# Mutating an antibody Fv against a GDP-mannose pyrophosphatase

The target was a GDP-mannose pyrophosphatase from Lentisphaera.

Target sequence: MQKWEQKSSDLVFEAGFMKLQKNNCVNPRNGHEGDYYVFHFPNWVTIVPFTKEGNVVMIRQYRHGSQEYELELPGGAIEKGEDVLVAGIRELQEETGGVCTDFHLAGKVRPNPSMQDNWCYTIIAKDVELSAERNLDPGEDIEVLEMTPQEVKAAIFSGELNNTMMISSLYFAGV

Starting heavy (HC) and light (LC) variable domains, each numbered sequentially: VH: QVQLQESGPGLVAPSQSLSITCTVSGFSLKKSFLNWVRQPPGKGLEWLGMIILKGNVAYNSALKSRLSISKDNSKSQVFLKMNSLHTDDTARYYCARLGHGQLGYWGQGTTLTVSS VL: DIVLTQSPASLSASVGETVTITCRASGNIGFLLAWYQQKQGKSPQLLVYSVSDLADGVPSRFSGSGSGTQYSLKINSLQPEDFGSYYCQHFFSKPLTFGGGTKLEIK

Predicted starting complex, target first:
């Protein structure tokens, strides 16, 4: 299996850190030429934060794509030059006020490799205490809640929790 | 350019206390996790602890009772203190910064000898 | 606590040979395993991260592999500058663990 020849590449849209690229590529099997679109996004991080009681710290936040308040794990974009572990612990504190010293990187997934070039990393955090002040961006409205692992699993199967990156992160955490 | 440089007393008597300083440049200490690792002569590497955001520290549990890690962001310095020194604490002491979720950047190390 | 066991503890090889160093974990550690190279009298340097990704400037003759509890570092066509000690490492906040090391010497 060969990588496909890319005959041309054009940036067709740019808004902030989002870039949409159109690549004209040649299928090595038959020589067919086609246009294929790729979004360039920063890498993302999600955190599965467990309290000492074994509850998962979750959030609810408005998402413009679905136009609903979504049940999610805390997380966000990894900033330029920022280490993945630093990003995860920073996002946990900013969104939930959670702090911990017991954490590790558990896995990574491709959010959508058909059209996106980024990764989403999962961090598991243990013995999380909600003891620090939050620091929400002006465009964020985030509710913090605690759920048992059983409640989280039930939310997945009922469809209340339906974000693919959140479900994959909970899988890495054994939920 | 990322740089880390350790400095310490070199020679210390048993039962006394140690203070080693890591001075950093080329990156923001405030936005970084810094680690301490030691290596006894002829032996392997032992992680001592990591200072993270807001000054919280993850310590090696075996040494936690004797260790203190702190930092001063305005001076770009991280400090390792160790009490009740033994001859077994003789080692080369390194500070290291995360890169790729691992210890990607290391200082040159400073040697501590604990001897009477 | 996860324990990393490296083998062999020491290895002698000639320039041009291919060698493999192994690291076994006492439990499943996924993909966050690193390899470090330490030359005599020098600091450790990150060689491989995330099991198989080469750090900046590391020659392609180095390769990492493995999954679950068993990991390897392979060095194709040894060069004089490759002799030294090699450490695997799994990064968790408590405890962060290094393997015992493998000393690679010139035959």
């Amino acid at each position: 299996m060969q990588k496909w020849e890319q005959k041309s590449s054009d940036l067709v849209f740019e808004a902030g850190f989002m870039k949409l690229q159109k690549n004209n590529c040649v299928n090595p099997r038959n020589g067919h030429e086609g246009d294929y679109y790729v979004f360039h996004f920063p890498n993302w991080v999600t955190i599965v934060p467990f309290t000492k009681e074994g509850n998962v710290v979750m959030i609810r936040q408005y998402r413009h794509g679905s136009q609903e308040y979504e049940l999610e794990l805390p997380g966000g974009a990894i900033e330029k030059g920022e280490d993945v572990l630093v990003a995860g612990i920073r996002e946990l504190q900013e969104e939930t006020g959670g702090v911990c010293t017991d954490f590790h990187l558990a896995g990574k997934v491709r959010p959508n490799p058909s059209m996106q070039d980024n990764w989403c990393y999962t961090i598991i955090a243990k013995d999380v205490e909600l003891s620090a002040e939050r620091n929400l961006d002006p465009g964020e409205d985030i509710e913090v809640l605690e759920m048992t692992p059983q409640e989280v699993k039930a939310a997945i199967f009922s469809g209340e929790l339906n974000n693919t990156m959140m479900i994959s992160s909970l899988y890495f955490a054994g939920v | 350019q990322v740089q880390l440089q350790e400095s310490g007393p070199g020679l210390v008597a048993p039962s006394q206390s140690l203070s080693i300083t890591c001075t950093v440049s080329g990156f923001s200490l405030k936005k970084s996790f810094l680690n301490w690792v030691r290596q006894p002569p002829g032996k392997g590497l032992e992680w001592l602890g990591m200072i993270i955001l807001k000054g919280n520290v993850a310590y090696n549990s075996a040494l936690k009772s004797r260790l203190s890690i702190s930092k001063d962001n305005s001076k770009s310095q991280v400090f390792l203190k160790m009490n009740s020194l033994h001859t077994d604490d003789t080692a080369r002491y390194y500070c290291a910064r995360l890169g790729h979720g691992q210890l990607g950047y290391w200082g040159q190390g400073t040697t501590l000898t604990v001897s009477s | 606590d996860i324990v990393l066991t490296q083998s062999p503890a020491s290895l002698s090889a000639s320039v041009g040979e291919t060698v493999t160093i192994t690291c076994r974990a006492s439990g499943n550690i996924g993909f966050l395993l690193a390899w470090y190279q330490q030359k005599q009298g020098k600091s450790p340097q990150l060689l491989v991260y995330s099991v198989s990704d080469l750090a900046d400037g590391v020659p392609s003759r180095f390769s990492g592999s493995g999954s679950g509890t068993q990991y390897s570092l392979k060095i194709n066509s040894l060069q004089p500058e490759d002799f030294g000690s090699y450490y695997c490492q799994h990064f968790f906040s408590k405890p962060l663990t290094f393997g015992g090391g493998t000393k690679l010497e010139i035959k």

All structures and effects on binding were computed predictions, and none was measured.

## Trial 1: HC I52L/G101S

HC I52 in CDR-H2 lay against target T101 and F103, while HC G101 in CDR-H3 hydrogen-bonded to target D83 through its backbone. Under I52L/G101S, predicted affinity went up, and this variant became the parent.

The leucine kept the same partners. The serine added a side-chain hydrogen bond to target D83 and contact with L85, although HC H100 lost its backbone bond to D83. A hydroxyl suits a carboxylate and may explain the gain, but neither mutation was tested alone.

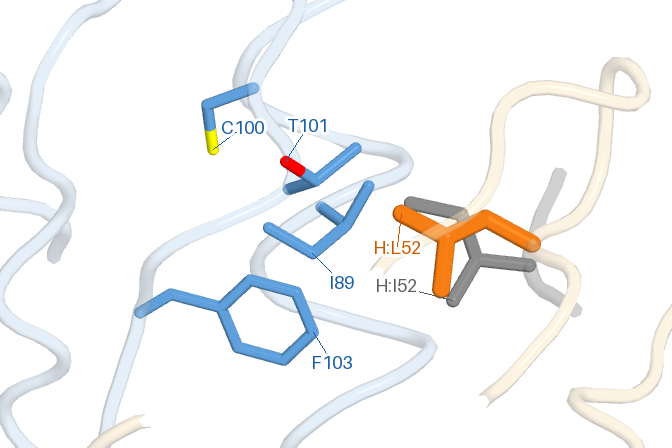
HC I52L near target I89, T101 and F103, with the old side chain gray, the new one orange and target residues blue. The close-ups each come from a single predicted structure, whose polar contacts are dashed; the text goes by what most predictions agree on, which may be fewer bonds.

## Trial 2: HC A58T/LC F31L

HC A58 touched target T101, and LC F31 in CDR-L1 covered the target strand at L105, A106 and G107. According to the prediction, the pair made the binder worse at holding the target, so the parent stayed.

The threonine hydrogen-bonded to the backbone of target T101, but the leucine found no lasting contact. Lost strand coverage may have outweighed the new bond.

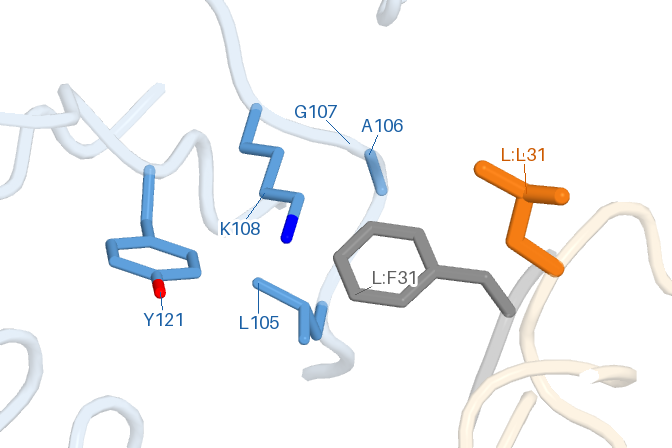
LC F31L beside target L105, A106 and G107.

## Trial 3: HC V57F/L98T

HC V57 only grazed target T101, whereas HC L98 rested on target D83 and L85. Versus the parent, this variant was probably a much weaker binder, and it was dropped.

The phenylalanine stayed peripheral, and the shorter, more polar threonine lost target L85. HC S101 also lost its side-chain bond to target D83. HC H100 regained its bond and LC L32 reached target H104, but these apparently could not offset the looser CDR-H3 packing.

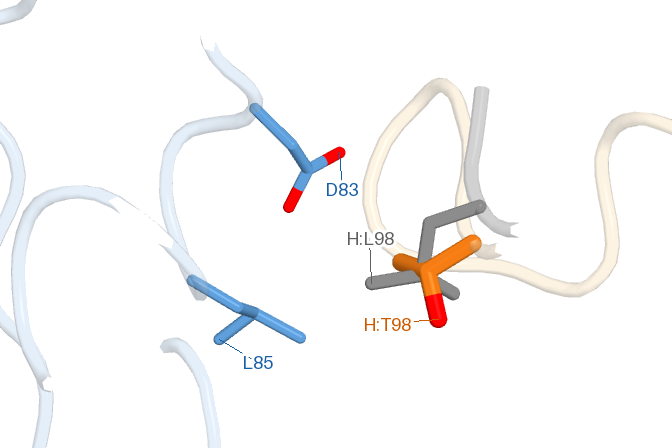
HC L98T beside target D83 and L85.

## Trial 4: HC F33P/M50I

HC F33 in CDR-H1 filled a hydrophobic patch formed by target L85, V86, I89 and F103, and HC M50 also met F103. The predicted interaction suffered severely, and the parent was kept.

No reliable binding arrangement emerged. Proline cannot replace a broad ring and restricts the backbone, a plausible cause, though the branched isoleucine may have contributed.

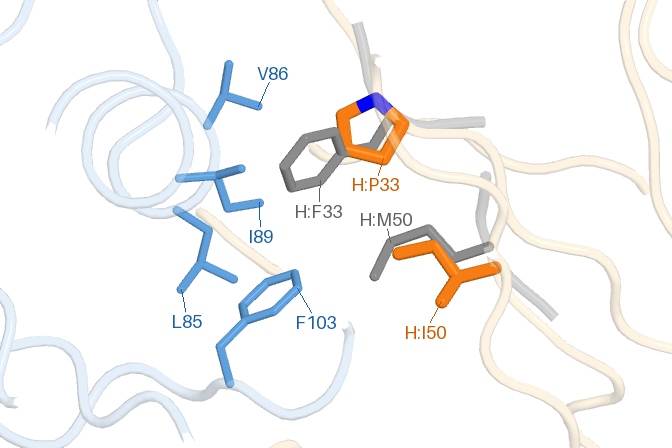
HC F33P/M50I near target L85, V86, I89 and F103.

## Trial 5: LC L32M/K94N

LC L32 touched target L105, while LC K94 in CDR-L3 hydrogen-bonded to target T101 and lay against D102. The substitutions were about neutral for predicted affinity and were not kept.

The flexible methionine reached both target H104 and L105, but the shorter asparagine largely withdrew from its partners. A gain and a loss may have cancelled.

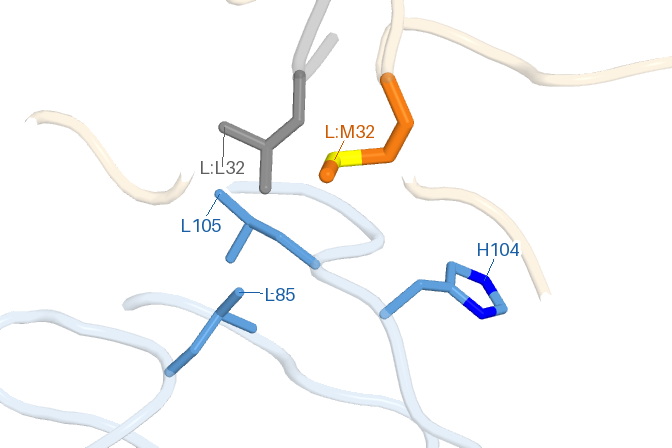
LC L32M near target L85, H104 and L105.

## Trial 6: HC F33W/K54R

HC F33 occupied the hydrophobic patch, and HC K54 leaned on target Q93. Under F33W/K54R, predicted affinity held steady, leaving the parent in place.

Tryptophan covered the same patch, arginine shifted to target V99, and LC F91 gained target F103. Meanwhile HC L52, L53 and L98 lost target T101, R90 and L85, respectively. The larger ring seemed to fit, perhaps at its neighbours' expense.

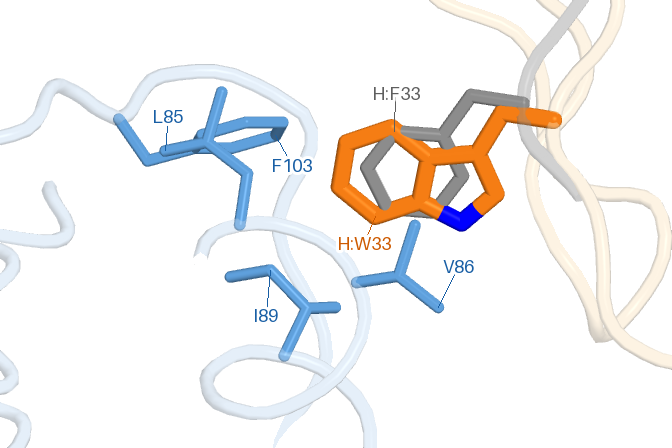
HC F33W against target L85, V86, I89 and F103.

## Trial 7: HC L52E/LC L32S

HC L52 sat on target T101 and F103, and LC L32 on target L105. According to the prediction, the pair left the binder no better or worse at holding the target, and it was set aside.

Glutamate hydrogen-bonded to target Q93, and serine to the backbone of target L105. Further backbone-mediated bonds linked HC S101 to target L85 and LC K94 to target D102. Polar contacts apparently compensated for lost packing.

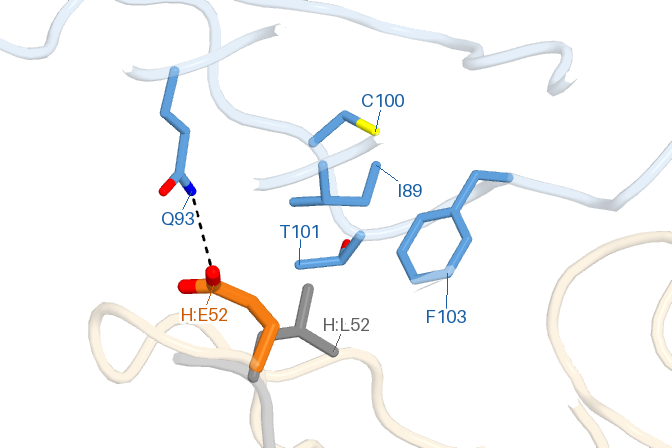
HC L52E near target Q93, T101 and F103.

## Trial 8: LC L32F/F92L

LC L32 met target L105, while LC F92 both rested on target H104 and made a backbone hydrogen bond with it. Versus the parent, the variant was probably an equally good binder, and it was not adopted.

The leucine preserved both interactions, so LC position 92 seemed not to need a ring. The new phenylalanine covered target L105 to G107, but LC F31 lost L105 and A106, suggesting competition for one surface.

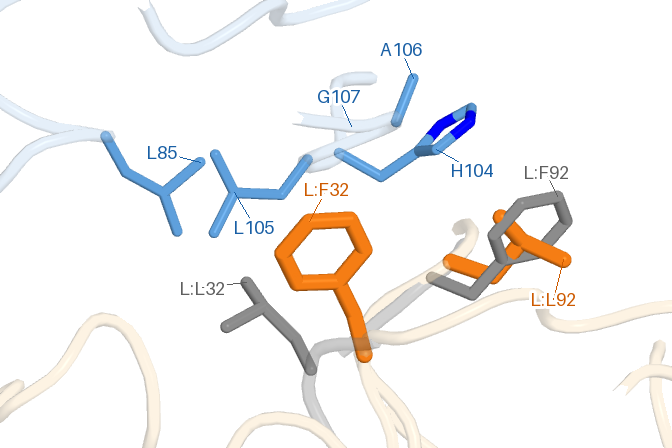
LC L32F/F92L beside target H104, L105, A106 and G107.

## Trial 9: LC F31I/F91G

LC F31 spanned target L105 to G107, and LC F91 touched target L85. The predicted interaction was essentially unaffected, and the parent remained.

Isoleucine held only target A106, glycine made no stable contact, and LC L32 picked up target H104. The contacts did not readily explain why losing both rings was tolerated.

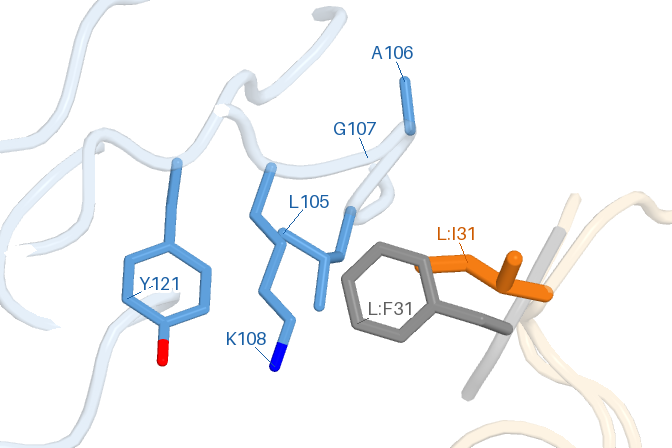
LC F31I beside target L105, A106 and G107.

## Trial 10: HC L52Y/S101T

HC L52 contacted target T101 and F103, while HC S101 bonded to target D83 and touched L85. The substitutions sharply reduced predicted affinity and were rejected.

The complex could not be modelled with confidence. Tyrosine's bulk or threonine's extra methyl group may have crowded a close-fitting site.

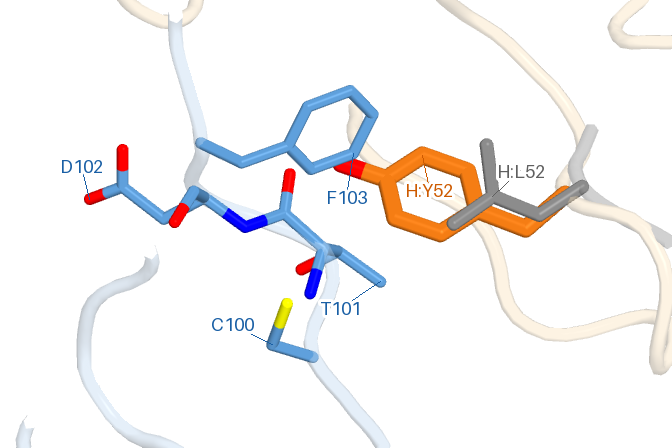
HC L52Y, overlaid on the parent's pose, near target T101, D102 and F103.

## Trial 11: HC V57P/LC F31W

HC V57 lay at the edge of target T101, and LC F31 on target L105 to G107. Under this pair, predicted affinity went down, so the parent stood.

Tryptophan kept the strand contacts and added a hydrogen bond to the backbone of target A106, while proline remained marginal. These contacts did not account for the decline, though proline may have strained CDR-H2.

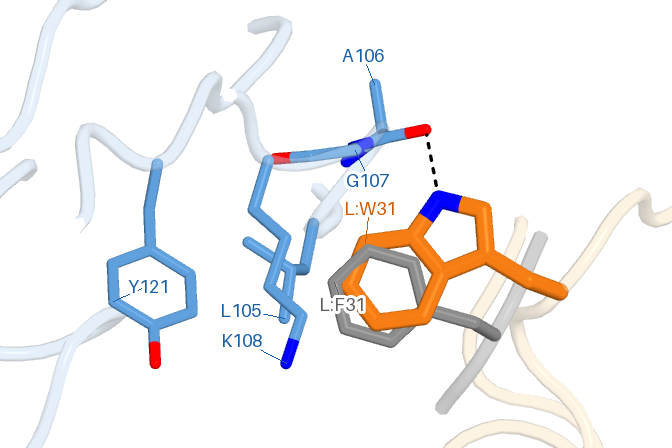
LC F31W beside target L105, A106 and G107.

## Trial 12: HC F33Y/L52H

HC F33 and L52 both pressed on target F103, with the phenylalanine also covering target L85, V86 and I89. According to the prediction, F33Y/L52H made the binder far worse at holding the target, and it was discarded.

No dependable pose was found. Burying tyrosine's hydroxyl in the nonpolar patch could be costly. Alternatively, HC position 52 may exclude rings, since it accepted flexible glutamate but fared badly in the tyrosine variant.

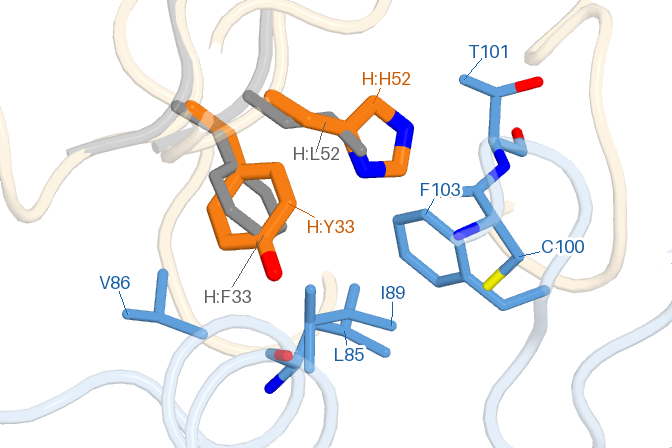
HC F33Y/L52H, overlaid on the parent's pose, near target L85, I89, T101 and F103.

## Trial 13: HC V57T/LC F91M

HC V57 brushed target T101, and LC F91 rested on target L85. Versus the parent, this variant was probably the weaker binder, and it went no further.

Threonine stayed marginal, and methionine only skimmed target L85, F103 and H104. Since glycine had been tolerated at LC position 91, ring loss alone was an unlikely explanation. Replacing HC V57 may have mattered, as every variant that did so declined.

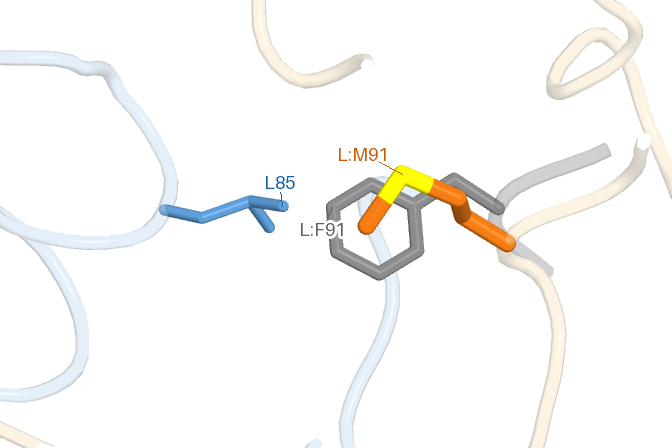
LC F91M beside target L85.

## Trial 14: HC G99H/H100R

HC G99 and H100 both had only glancing contact with target D83. The predicted interaction was largely unchanged, and the parent was retained.

Neither new residue engaged that aspartate firmly, while HC M50 lost target F103 and LC F31 lost target A106. A nearby positive charge apparently offered little without the geometry for a salt bridge.

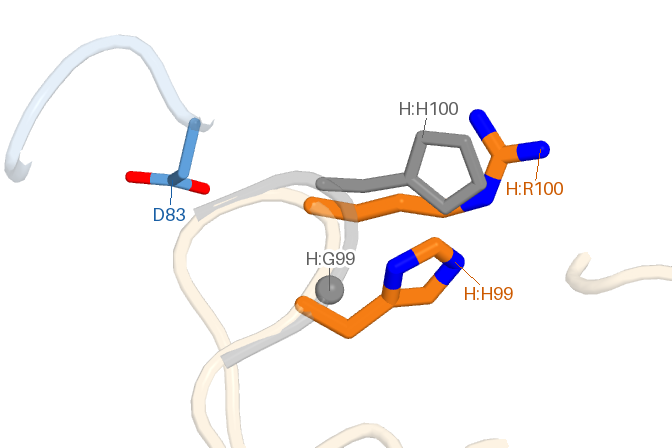
HC G99H/H100R near target D83.

## Trial 15: HC A58M/LC F91L

HC A58 sat against target T101, and LC F91 against target L85. The substitutions greatly reduced predicted affinity and were not carried forward.

Methionine reached target F103 instead of T101, and leucine scarcely met target L85. Together with trial 2, this hinted that HC position 58 prefers a small residue, although the leucine could share the blame.

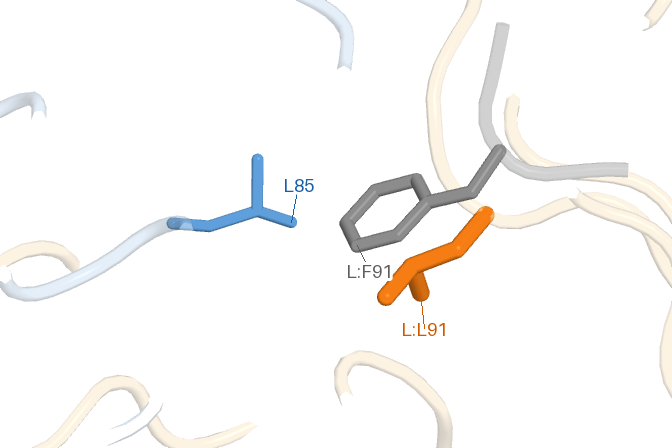
LC F91L beside target L85.

## Trial 16: HC F33K/LC F92M

HC F33 covered the hydrophobic patch, and LC F92 engaged target H104. Under this pair, predicted affinity fell steeply, so the parent stayed.

The variant had no trustworthy pose. Since LC position 92 had accepted leucine, the likelier cause was lysine's charge among nonpolar target side chains.

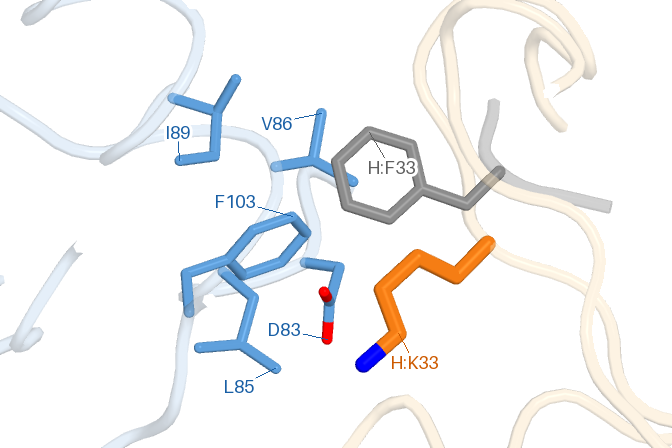
HC F33K near target L85, V86, I89 and F103.

## Trial 17: LC F31I/L32M

LC F31 lay across target L105 to G107, and LC L32 shared L105. According to the prediction, F31I/L32M made the binder better at holding the target, and it became the parent.

Isoleucine held target L105 and A106, while methionine covered H104 and L105. LC F91 gained target F103, and LC K94 gained a backbone bond with target D102. Each mutation had appeared in a neutral pair, so either their earlier partners masked a benefit or they fitted the strand better together.

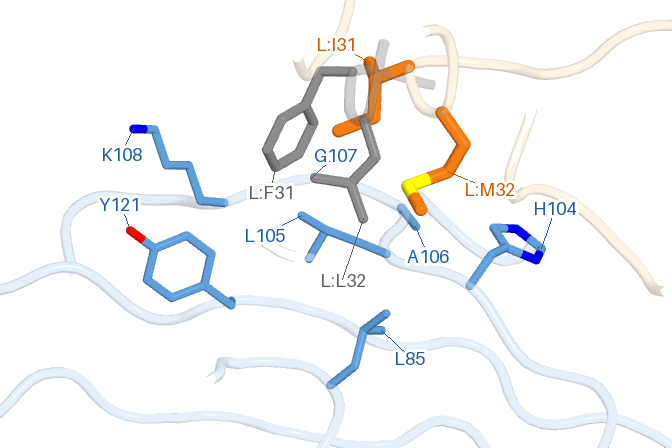
LC F31I/L32M beside target H104, L105, A106 and G107.

## What the predictions favored

The best design combined HC I52L/G101S with LC F31I/L32M and was predicted to bind far better than the start, with a confidently modelled interface.

Final sequences: VH: QVQLQESGPGLVAPSQSLSITCTVSGFSLKKSFLNWVRQPPGKGLEWLGMILLKGNVAYNSALKSRLSISKDNSKSQVFLKMNSLHTDDTARYYCARLGHSQLGYWGQGTTLTVSS VL: DIVLTQSPASLSASVGETVTITCRASGNIGIMLAWYQQKQGKSPQLLVYSVSDLADGVPSRFSGSGSGTQYSLKINSLQPEDFGSYYCQHFFSKPLTFGGGTKLEIK

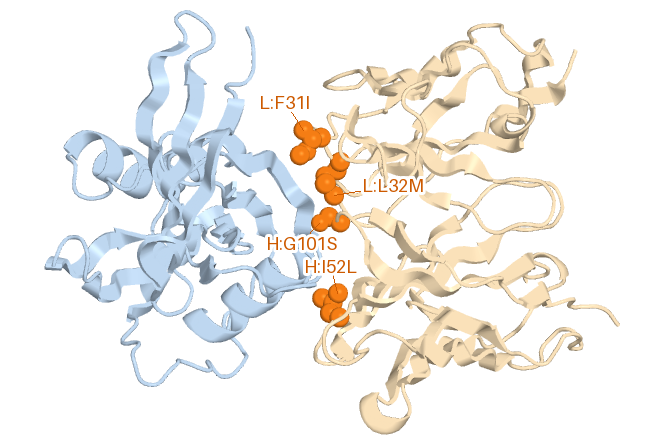
The final complex, with the target pale blue, the binder pale orange and the mutated side chains as orange spheres.

The predictions favored a large, hydrophobic aromatic at HC position 33, phenylalanine or tryptophan, over target L85, V86, I89 and F103. Around it they favored nonpolar packing from HC M50, L52 and L98 and LC F91, with a small hydroxyl at HC position 101 bonding to target D83. Along the target strand from H104 to A106, isoleucine and methionine at LC positions 31 and 32 did best, supported by LC F92 on target H104 and LC K94 near target T101 and D102.

Because mutations came in pairs, the cautions remain inferences. The predictions disfavored proline, lysine or tyrosine at HC position 33, rings at HC position 52, replacing HC V57, enlarging HC A58 and shortening HC L98. Extra hydrogen bonds did not by themselves ensure stronger predicted binding.